# Antibody Fv design against Sigma-70 region 4

The starting design is an antibody Fv that sits on a mostly helical surface of Sigma-70, region 4, from Blautia.

Target: MPHGSGGGDLSGYAARMDELERKIIKARYKRIQILKEIRDHIERMEDENEKDVLVYRYIRNMKWEDIAVKMNYRRQHVLRIHGKALINFKM

Starting design: VH: DVQLVESGGGLVQPGGSRKLSCAASGFSIDEAYMHWVRQAPEMGLEWVAYITGYLNVIYYGDTVKGRFTISRDNPKNTLFLQMTSLRSEDTAMYYCAREDNDPGYAWNALAYWGQGTSVTVSS VL: NIMLTQSPSSLAVSAGERVTMSCKSTQSLYSRWIGYYILAWYQQKPGQSPKLLIYWASIRASGVPDRFTGSGSGTDFTLTINSVQPEDLAVYYCHQNKSDHTFGGGTKLEIK

Predicted complex (target, then binder):
């Protein structure tokens, strides 16, 4: 609940707070939908390792070292997969 | 409420061209996956193409790739399908459809459909 | 490309009967990123546009009656209508959107 106003514009304050909340919710939905669009495009790629590296790096925001551990590869190998993945990830 | 209205169909000669339109209302097409799906007379559904809302990622069905182009005019809230090199097998009812992108709802499904516009390719 | 095969191609039943129809895919439709099978069912009544019934294999779309139930996993999926009504006369299509978009050939439901 917005707090009561002290000066004849309680509705103005409440309306501005409601507008801000709507903008925040809309921004969250936009981010979620953009991530969905990226993920959907990745899923159409052929190589599973390339798909995984892109999702881990850009969707889940993982560090290269953590990706290497998760995929059971050396860091340099992950970076090589990443280079190939970027070439094959064309929008 | 969501509405999709297709137009631009009609009779076209083989090898000809035609541009279909889909006027959208009740939502902004720049925030949604927009699709074309077609249905030949007395046949099943065949997916044609989509364009994503924010990143403009485009994908085509194998039977139309290289001949059809999906696009949109966001200020006019209108989706297009430019068809070229038309063949008799392109004869169909063409539907505009919106994929629902609400995270708590029917993701990856075509939740809203227009009434369709008919294209007949005949000499 | 992931192919979908629907069976039977047509069937006729009396109102009130239970109906099942099948959709089989050539590859698993499971998405590890969503946690569901990316399969939908549509109803197309004569002269009308398709209408979404079921998404993610088993979730009813808004406004769809409880008699419609989707089930299945992996590559084998089923649409069930528990007590068929006269208005359920339609062709039913399955649709996958796991990696590309394909529809099954349809199952035509007639009411005796």
């Amino acid at each position: 609940m917005p707090h009561g106003s002290g000066g004849g514009d309680l509705s103005g304050y409440a309306a501005r707070m409601d507008e801000l909340e709507r903008k925040i919710i809309k921004a969250r939905y936009k981010r979620i939908q953009i991530l969905k669009e990226i993920r959907d495009h990745i899923e159409r790629m052929e190589d599973e390792n390339e798909k995984d590296v892109l999702v881990y790096r850009y969707i889940r925001n993982m560090k290269w070292e953590d990706i290497a551990v998760k995929m059971n590869y050396r860091r340099q190998h992950v970076l090589r997969i990443h280079g190939k993945a970027l070439i094959n990830f064309k929008m | 409420d969501v509405q999709l209205v297709e137009s631009g169909g009609g009779l076209v000669q083989p090898g000809g061209s035609r541009k279909l339109s889909c006027a959208a209302s009740g939502f902004s097409i720049d925030e949604a996956y927009m699709h074309w799906v077609r249905q030949a007379p007395e046949m099943g559904l065949e997916w044609v193409a989509y364009i994503t809302g924010y990143l403009n990622v485009i994908y085509y069905g194998d039977t139309v790739k290289g001949r059809f182009t999906i696009s949109r005019d966001n200020p006019k809230n209108t989706l297009f399908l430019q068809m070229t090199s038309l063949r008799s097998e392109d004869t169909a009812m063409y539907y505009c459809a919106r994929e629902d992108n609400d995270p708590g709802y029917a993701w990856n499904a075509l939740a809203y459909w227009g009434q369709g516009t008919s294209v007949t390719v005949s000499s | 490309n992931i192919m979908l095969t629907q069976s039977p191609s047509s069937l006729a039943v009396s109102a009130g009967e239970r109906v099942t129809m099948s959709c089989k895919s050539t590859q698993s439709l499971y998405s590890r990123w969503i946690g569901y099978y990316i399969l939908a069912w549509y109803q197309q009544k004569p002269g009308q546009s398709p209408k979404l019934l079921i998404y993610w294999a088993s979730i009813r779309a808004s406004g769809v009656p409880d008699r419609f139930t989707g089930s299945g996993s992996g590559t084998d999926f089923t649409l069930t209508i528990n007590s068929v009504q006269p208005e359920d006369l339609a062709v039913y299509y399955c649709h996958q959107n796991k990696s590309d978009h394909t529809f099954g050939g349809g199952t035509k439901l007639e009411i005796k």

Numbering is sequential along each chain. Binder residues are marked HC (heavy chain) or LC (light chain), and unmarked residues are the target's. All interfaces here come from a model, and their effects on binding are predicted rather than measured.

CDR-H2 gathers around E37, hydrogen bonding to it and covering nearby I34, I38 and M91. CDR-H3 lies against Y29 and I32 and forms a salt bridge with K36. CDR-L1 reaches R39, E43, D52 and V55.

## Variant 1: HC V57I, LC S99G

HC V57 in CDR-H2 rests against H41 and M91, while LC S99 in CDR-L3 grazes E43. With both replacements, computed binding goes up, and this variant becomes the running best.

HC I57 keeps the same partners, and the LC G99 backbone hydrogen bonds to R44. Fuller packing by isoleucine or glycine's backbone freedom could be responsible.

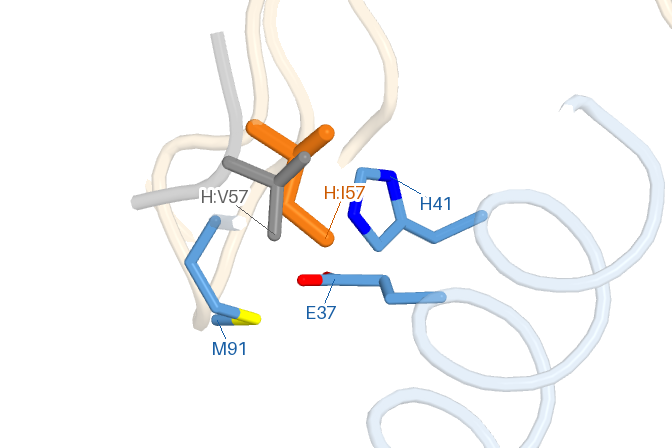
HC V57I beside target E37, H41 and M91, with the old side chain in gray, the new one in orange and target residues in blue. In every panel, a dashed line is a polar contact in that particular model; the description keeps to bonds found in a majority of the models.

## Variant 2: HC Y59N, LC I34V

HC Y59 in CDR-H2 hydrogen bonds to H41 and lies against it and R44. LC I34 in CDR-L1 only brushes R39. Computed binding is about level, so the running best stands.

HC N59 retains only R44, and LC V34 has no stable contact. The tyrosine's bond to H41 appears dispensable.

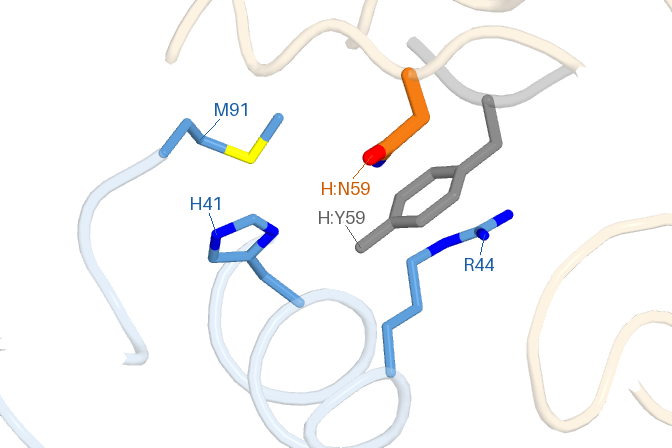
HC Y59N with target H41, R44 and M91.

## Variant 3: HC E31N, Y33R, P103A, N108D

In CDR-H1, HC E31 skims Q33, and HC Y33 contacts E37 and hydrogen bonds to D40. In CDR-H3, HC P103 sits against Y29 and I32, and HC N108 lightly meets K36, R39 and D40. The set is computed to be unfavorable and is dropped.

HC R33 puts positive charge near K36, HC A103 only grazes Y29, and HC N31 loses contact. HC D108 pairs with K36 but lies near the like-charged D40. Repulsion and lost packing may outweigh the new salt bridge.

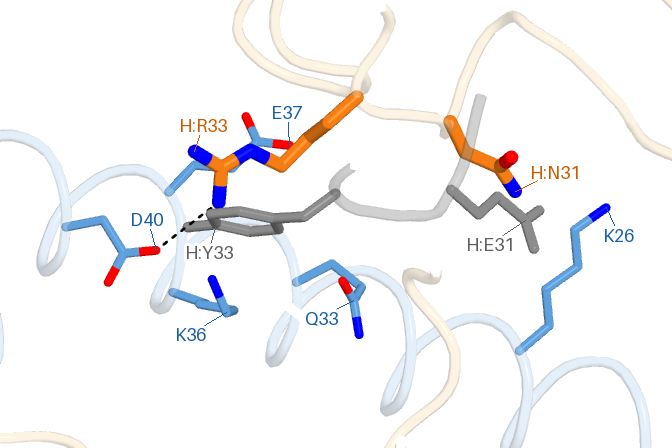
HC Y33R and E31N with target K26, Q33, K36, E37 and D40.

## Variant 4: HC L55P, I57D; LC W33D, I34E

HC L55 in CDR-H2 covers I34, E37 and I38, and its backbone bonds to E37. HC I57 meets H41 and M91. In CDR-L1, LC W33 leans on R39 and V55, and LC I34 brushes R39. This variant is far less likely to bind, by the model, and is discarded.

The model cannot place the Fv reliably, so the explanation rests on general chemistry. Proline lacks the backbone NH to donate to E37, and carboxylates are poor substitutes for hydrophobic packing.

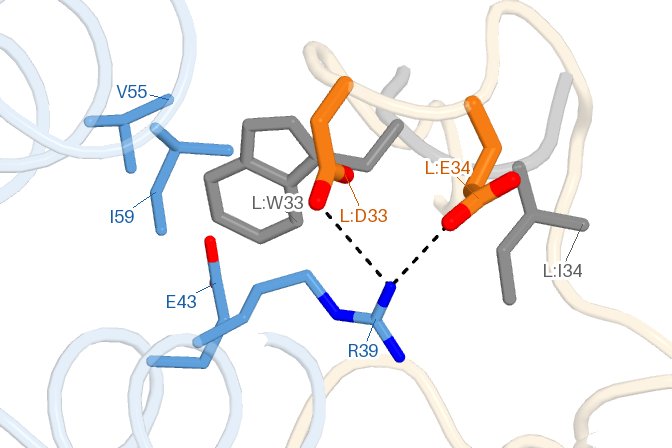
LC W33D and I34E with target R39, E43, V55 and I59.

## Variant 5: HC Y50I, L55I

HC Y50 in CDR-H2 has a marginal contact with R44, and HC L55 spans I34, E37 and I38. Computed binding goes down, and neither replacement is kept.

HC I50 makes no lasting contact. HC I55 holds E37 but misses both target isoleucines, perhaps because it branches closer to the backbone. HC P103 also loses I32. The cost cannot be assigned to one replacement.

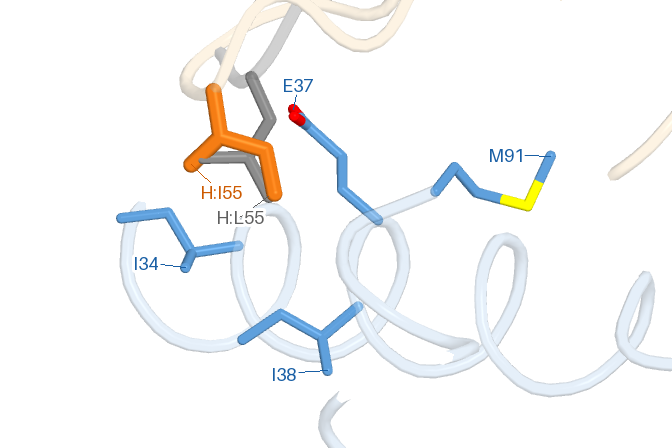
HC L55I with target I34, E37, I38 and M91.

## Variant 6: LC K98R, D100N

These CDR-L3 residues lie at the rim, LC K98 just reaching E43 and LC D100 just reaching R44. The pair is computed to be neutral, leaving the running best in place.

LC R98 forms a salt bridge with E43 but approaches K51, so attraction and repulsion may cancel. LC N100 stays marginal, and new hydrogen bonds from LC S31 and LC N97 bring no net gain.

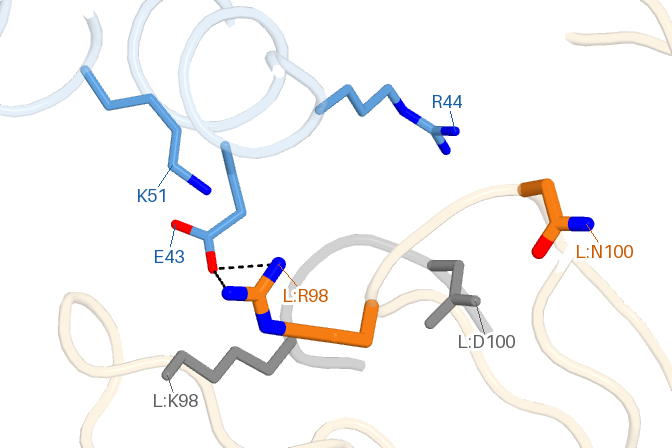
LC K98R and D100N with target E43, R44 and K51.

## Variant 7: LC W33Y, N97S

LC W33 lies against R39 and V55, while LC N97 in CDR-L3 has no regular partner. The variant is expected to be a stronger binder and becomes the running best.

LC Y33 keeps those contacts, adds E43 and K51, and hydrogen bonds to the side chain and backbone of D52. The smaller ring may fit better among these long side chains. LC S97 stays off the target, though an indirect effect is possible, and the heavy chain gains contacts with Q33.

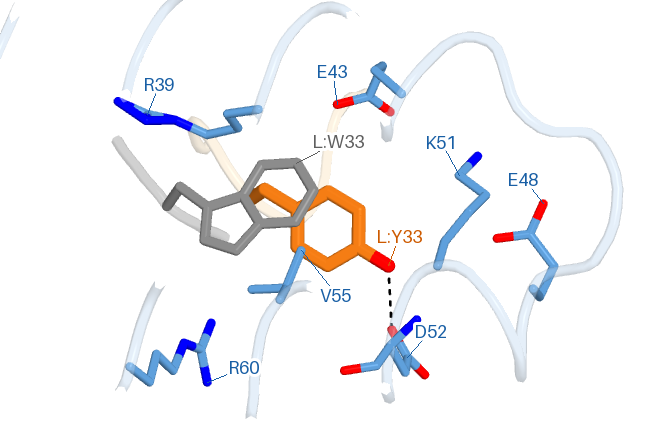
LC W33Y with target R39, E43, E48, K51, D52, V55 and R60.

## Variant 8: HC E31T, G53R

HC E31 grazes K26 and Q33, and HC G53 in CDR-H2 bonds to E37 through its backbone. By the model, binding becomes less likely, so the pair is set aside.

HC R53 keeps the backbone bond but gains no salt bridge, and HC T31 loses touch. HC Y54, HC N101 and HC D102 all give up contacts with Q33, suggesting that the added bulk may disturb neighboring loops.

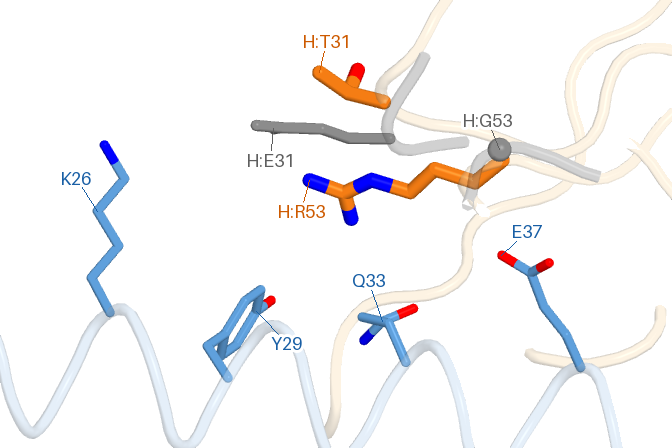
HC G53R and E31T with target K26, Y29, Q33 and E37.

## Variant 9: HC P103I, LC R32N

HC P103 rests on Y29 and I32. LC R32 in CDR-L1 forms salt bridges with E48 and D52 and bonds to the E48 backbone. The combination is computed to be unfavorable and is not kept.

HC I103 preserves proline's contacts, whereas LC N32 no longer engages the target. Losing the positive charge at this acidic patch is the likelier cause, although proline's rigidity may also matter.

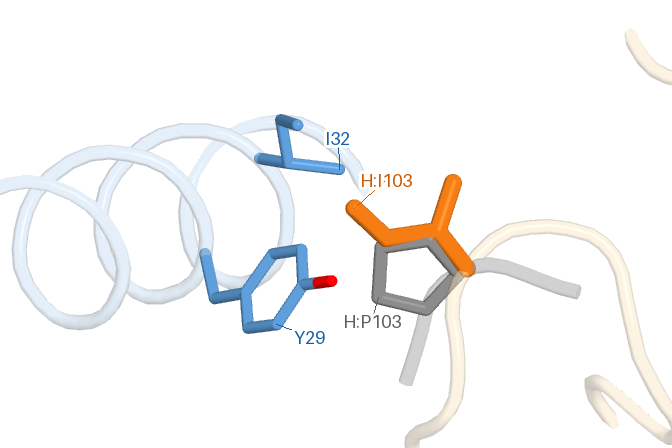
HC P103I with target Y29 and I32.

## Variant 10: HC T52V, W107F

HC T52 in CDR-H2 touches and hydrogen bonds to E37, and HC W107 in CDR-H3 covers I32 and K36. A weaker binder is expected, and the running best is unchanged.

HC V52 still touches E37 but has no hydroxyl to offer it. The smaller HC F107 only skims K36, and HC P103 loses I32 too. Either the missing bond or the thinner packing could explain the drop.

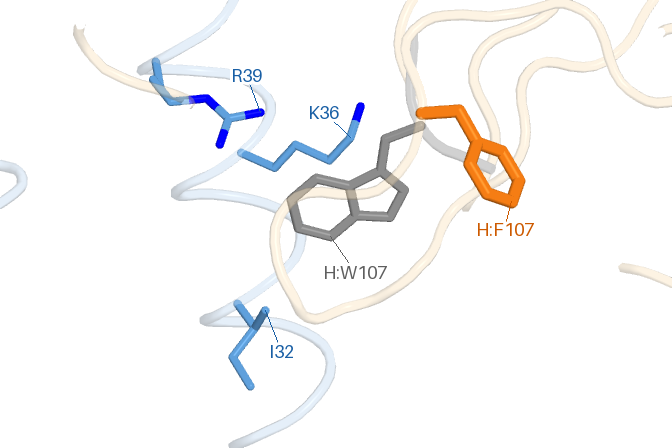
HC W107F with target I32, K36 and R39.

## Variant 11: HC Y33H, Y54H, D102N; LC R32H

HC Y33 bonds to D40 and the K36 backbone. HC Y54 in CDR-H2 covers K30, Q33 and I34 and, like HC D102 in CDR-H3, bonds to Q33. LC R32 pairs with E48 and D52. Computed binding goes down sharply, and the set is dropped.

HC H33 bonds to E37 instead, and HC H54 keeps its packing, but both side-chain bonds to Q33 vanish as HC N102 makes only faint contact. LC H32, shorter and mostly uncharged, merely brushes E43. Losses across several loops probably add up.

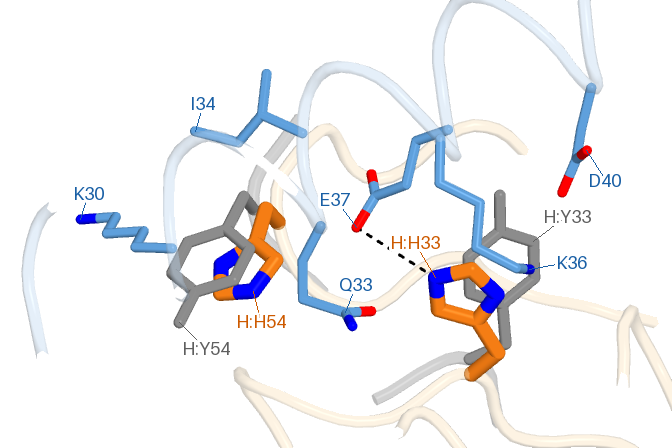
HC Y54H and Y33H with target K30, Q33, I34, K36, E37 and D40.

## Variant 12: HC Y50S, LC Y33F

HC Y50 grazes R44. LC Y33 sits among R39, E43, K51 and V55 and hydrogen bonds to D52. The variant is about as likely to bind, by the model, and is not adopted.

LC F33 keeps the packing without the D52 bonds, suggesting that the ring's fit matters more than its hydroxyl. HC S50 is out of contact. A new salt bridge from LC D100 to R44 may offset losses, including HC Y33's bond to D40.

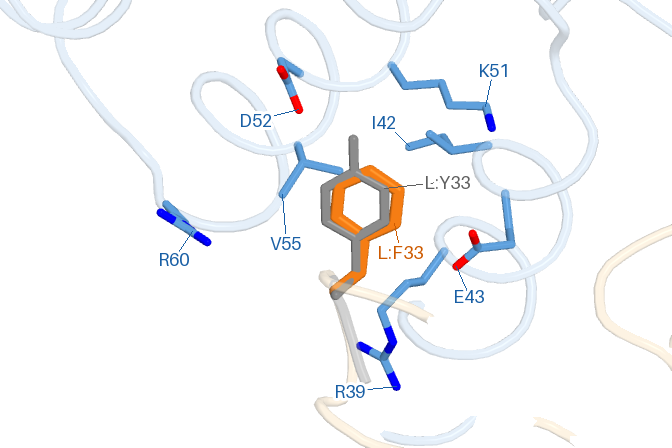
LC Y33F with target R39, I42, E43, K51, D52, V55 and R60.

## Variant 13: HC L55F, LC G99R

HC L55 contacts I34, E37 and I38, and the LC G99 backbone bonds to R44. Computed binding holds roughly steady, and the running best stays.

HC F55 keeps leucine's contacts and reaches M91, so this hydrophobic patch seems to have room for a ring. LC R99 trades the R44 bond for a salt bridge with E46, possibly an even exchange.

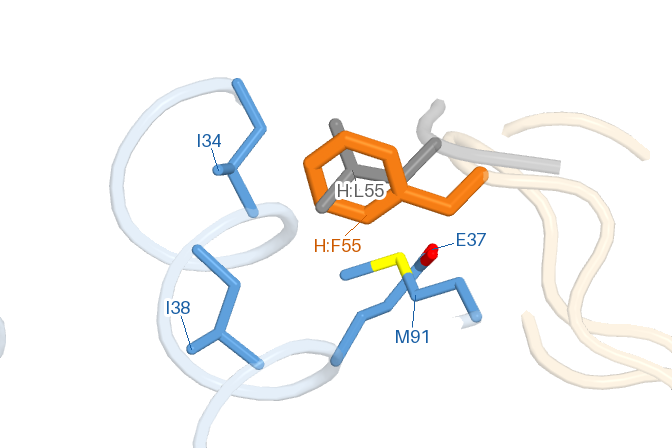
HC L55F with target I34, E37, I38 and M91.

## Variant 14: HC N108D, LC I38Y

HC N108 lightly touches K36 and D40, while LC I38 in CDR-L1 has no consistent contact. Together the replacements are computed to be favorable, and both enter the running best.

HC D108 forms a salt bridge with K36 despite the nearby D40. LC Y38 reaches E43, lying against it and hydrogen bonding to it. Both plausibly help, which suggests that the other replacements caused the decline in variant 3.

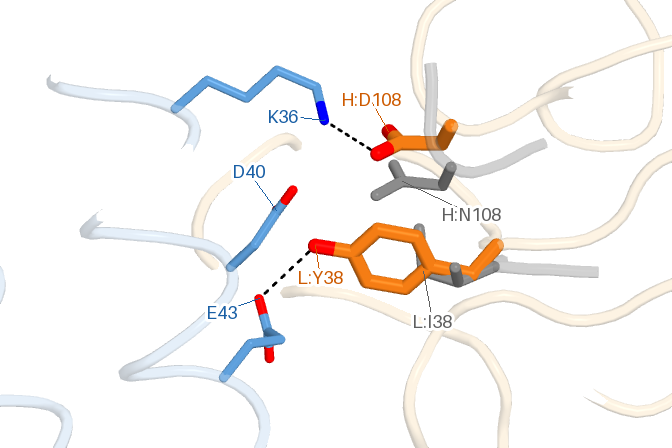
HC N108D and LC I38Y with target K36, D40 and E43.

## Variant 15: HC I57V, D108I

HC I57 now contacts E37, H41 and M91, and HC D108 pairs with K36. The result is expected to be a weaker binder, so both existing residues stay.

HC V57 reaches only M91, HC I108 loses the salt bridge, and HC W107 slips off I32 and K36. This fits a preference for isoleucine and aspartate at these positions, without showing which matters more.

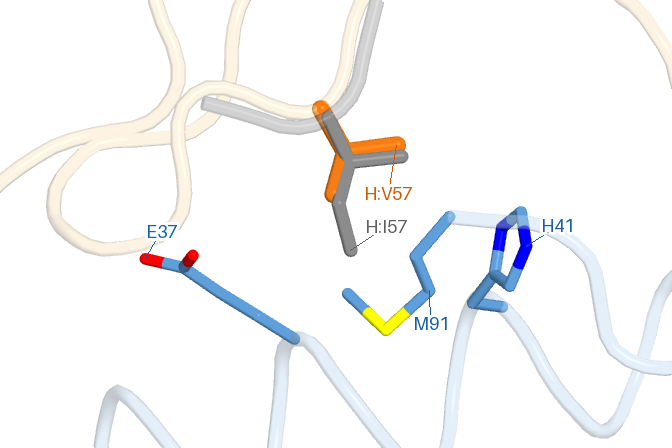
HC I57V with target E37, H41 and M91.

## Variant 16: HC A32Y; LC G35D, Y36K, D100T

HC A32 in CDR-H1 and LC G35 and LC Y36 in CDR-L1 make no sustained contact. LC D100 has a salt bridge with R44. Binding becomes more likely, by the model, and the whole set joins the running best.

The first three positions remain off the target, and LC T100 only grazes R44, so their own contacts do not explain the gain. An indirect effect on loop shape is possible, since HC D100 and HC D102 gain bonds to Q33 and HC N101 settles against K36.

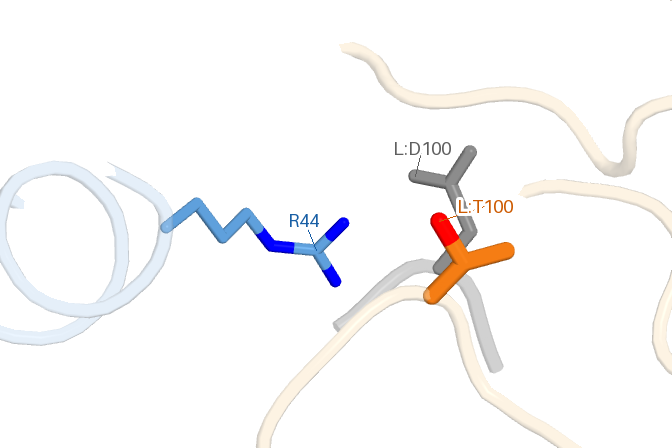
LC D100T with target R44.

## Variant 17: HC L55I, LC S31G

HC L55 covers I34, E37, I38 and M91, and LC S31 in CDR-L1 hydrogen bonds to E43. Computed binding is essentially unchanged, and the pair is not carried forward.

HC I55 again holds only E37, and both LC G31 and LC Y38 lack a bond to E43. LC Y33 gains R39, but the contacts do not readily explain why the losses are tolerated. Isoleucine at HC 55 evidently need not be costly in every setting.

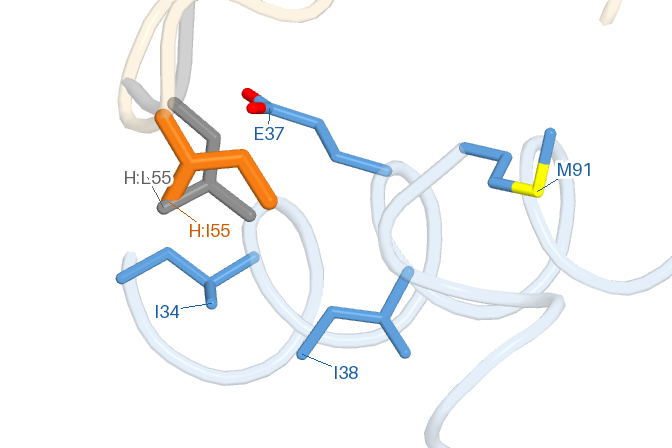
HC L55I with target I34, E37, I38 and M91.

## Final design

The overall best is variant 16, expected to be a much stronger binder than the start. It carries HC A32Y, V57I and N108D, and LC W33Y, G35D, Y36K, I38Y, N97S, S99G and D100T.

Final sequence: VH: DVQLVESGGGLVQPGGSRKLSCAASGFSIDEYYMHWVRQAPEMGLEWVAYITGYLNIIYYGDTVKGRFTISRDNPKNTLFLQMTSLRSEDTAMYYCAREDNDPGYAWDALAYWGQGTSVTVSS VL: NIMLTQSPSSLAVSAGERVTMSCKSTQSLYSRYIDKYYLAWYQQKPGQSPKLLIYWASIRASGVPDRFTGSGSGTDFTLTINSVQPEDLAVYYCHQSKGTHTFGGGTKLEIK

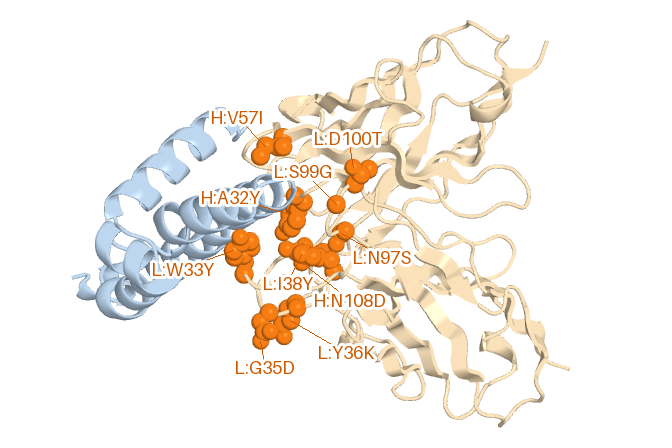
The final complex, with the target in pale blue, the binder in pale orange and side chains that differ from the start as orange spheres.

## What this target wants

The predictions favor a CDR-H2 that surrounds E37 with hydrogen bonds, from the HC T52 hydroxyl and the backbone of HC 53 to 55. Beside it, they favor hydrophobic side chains: leucine or phenylalanine at HC 55 over I34, I38 and M91, and isoleucine at HC 57 against H41 and M91. In CDR-H3, the favored pattern is HC P103 and HC W107 over I32, with carboxylates at HC 99 and HC 108 facing K36. Tyrosines at HC 33 and HC 54 cover the stretch from K30 to D40.

On the light chain, the model prefers arginine at LC 32 for E48 and D52, tyrosine or phenylalanine at LC 33 over K51 and V55, and tyrosine at LC 38 for E43. Rim contacts with R44 appear adaptable.

The predictions argue against arginine at HC 33 or HC 53, proline at HC 55, acids at HC 57 or LC 33, a smaller ring at HC 107, and losing the charge at LC 32. Because every variant combines replacements, these preferences for individual positions remain inferences.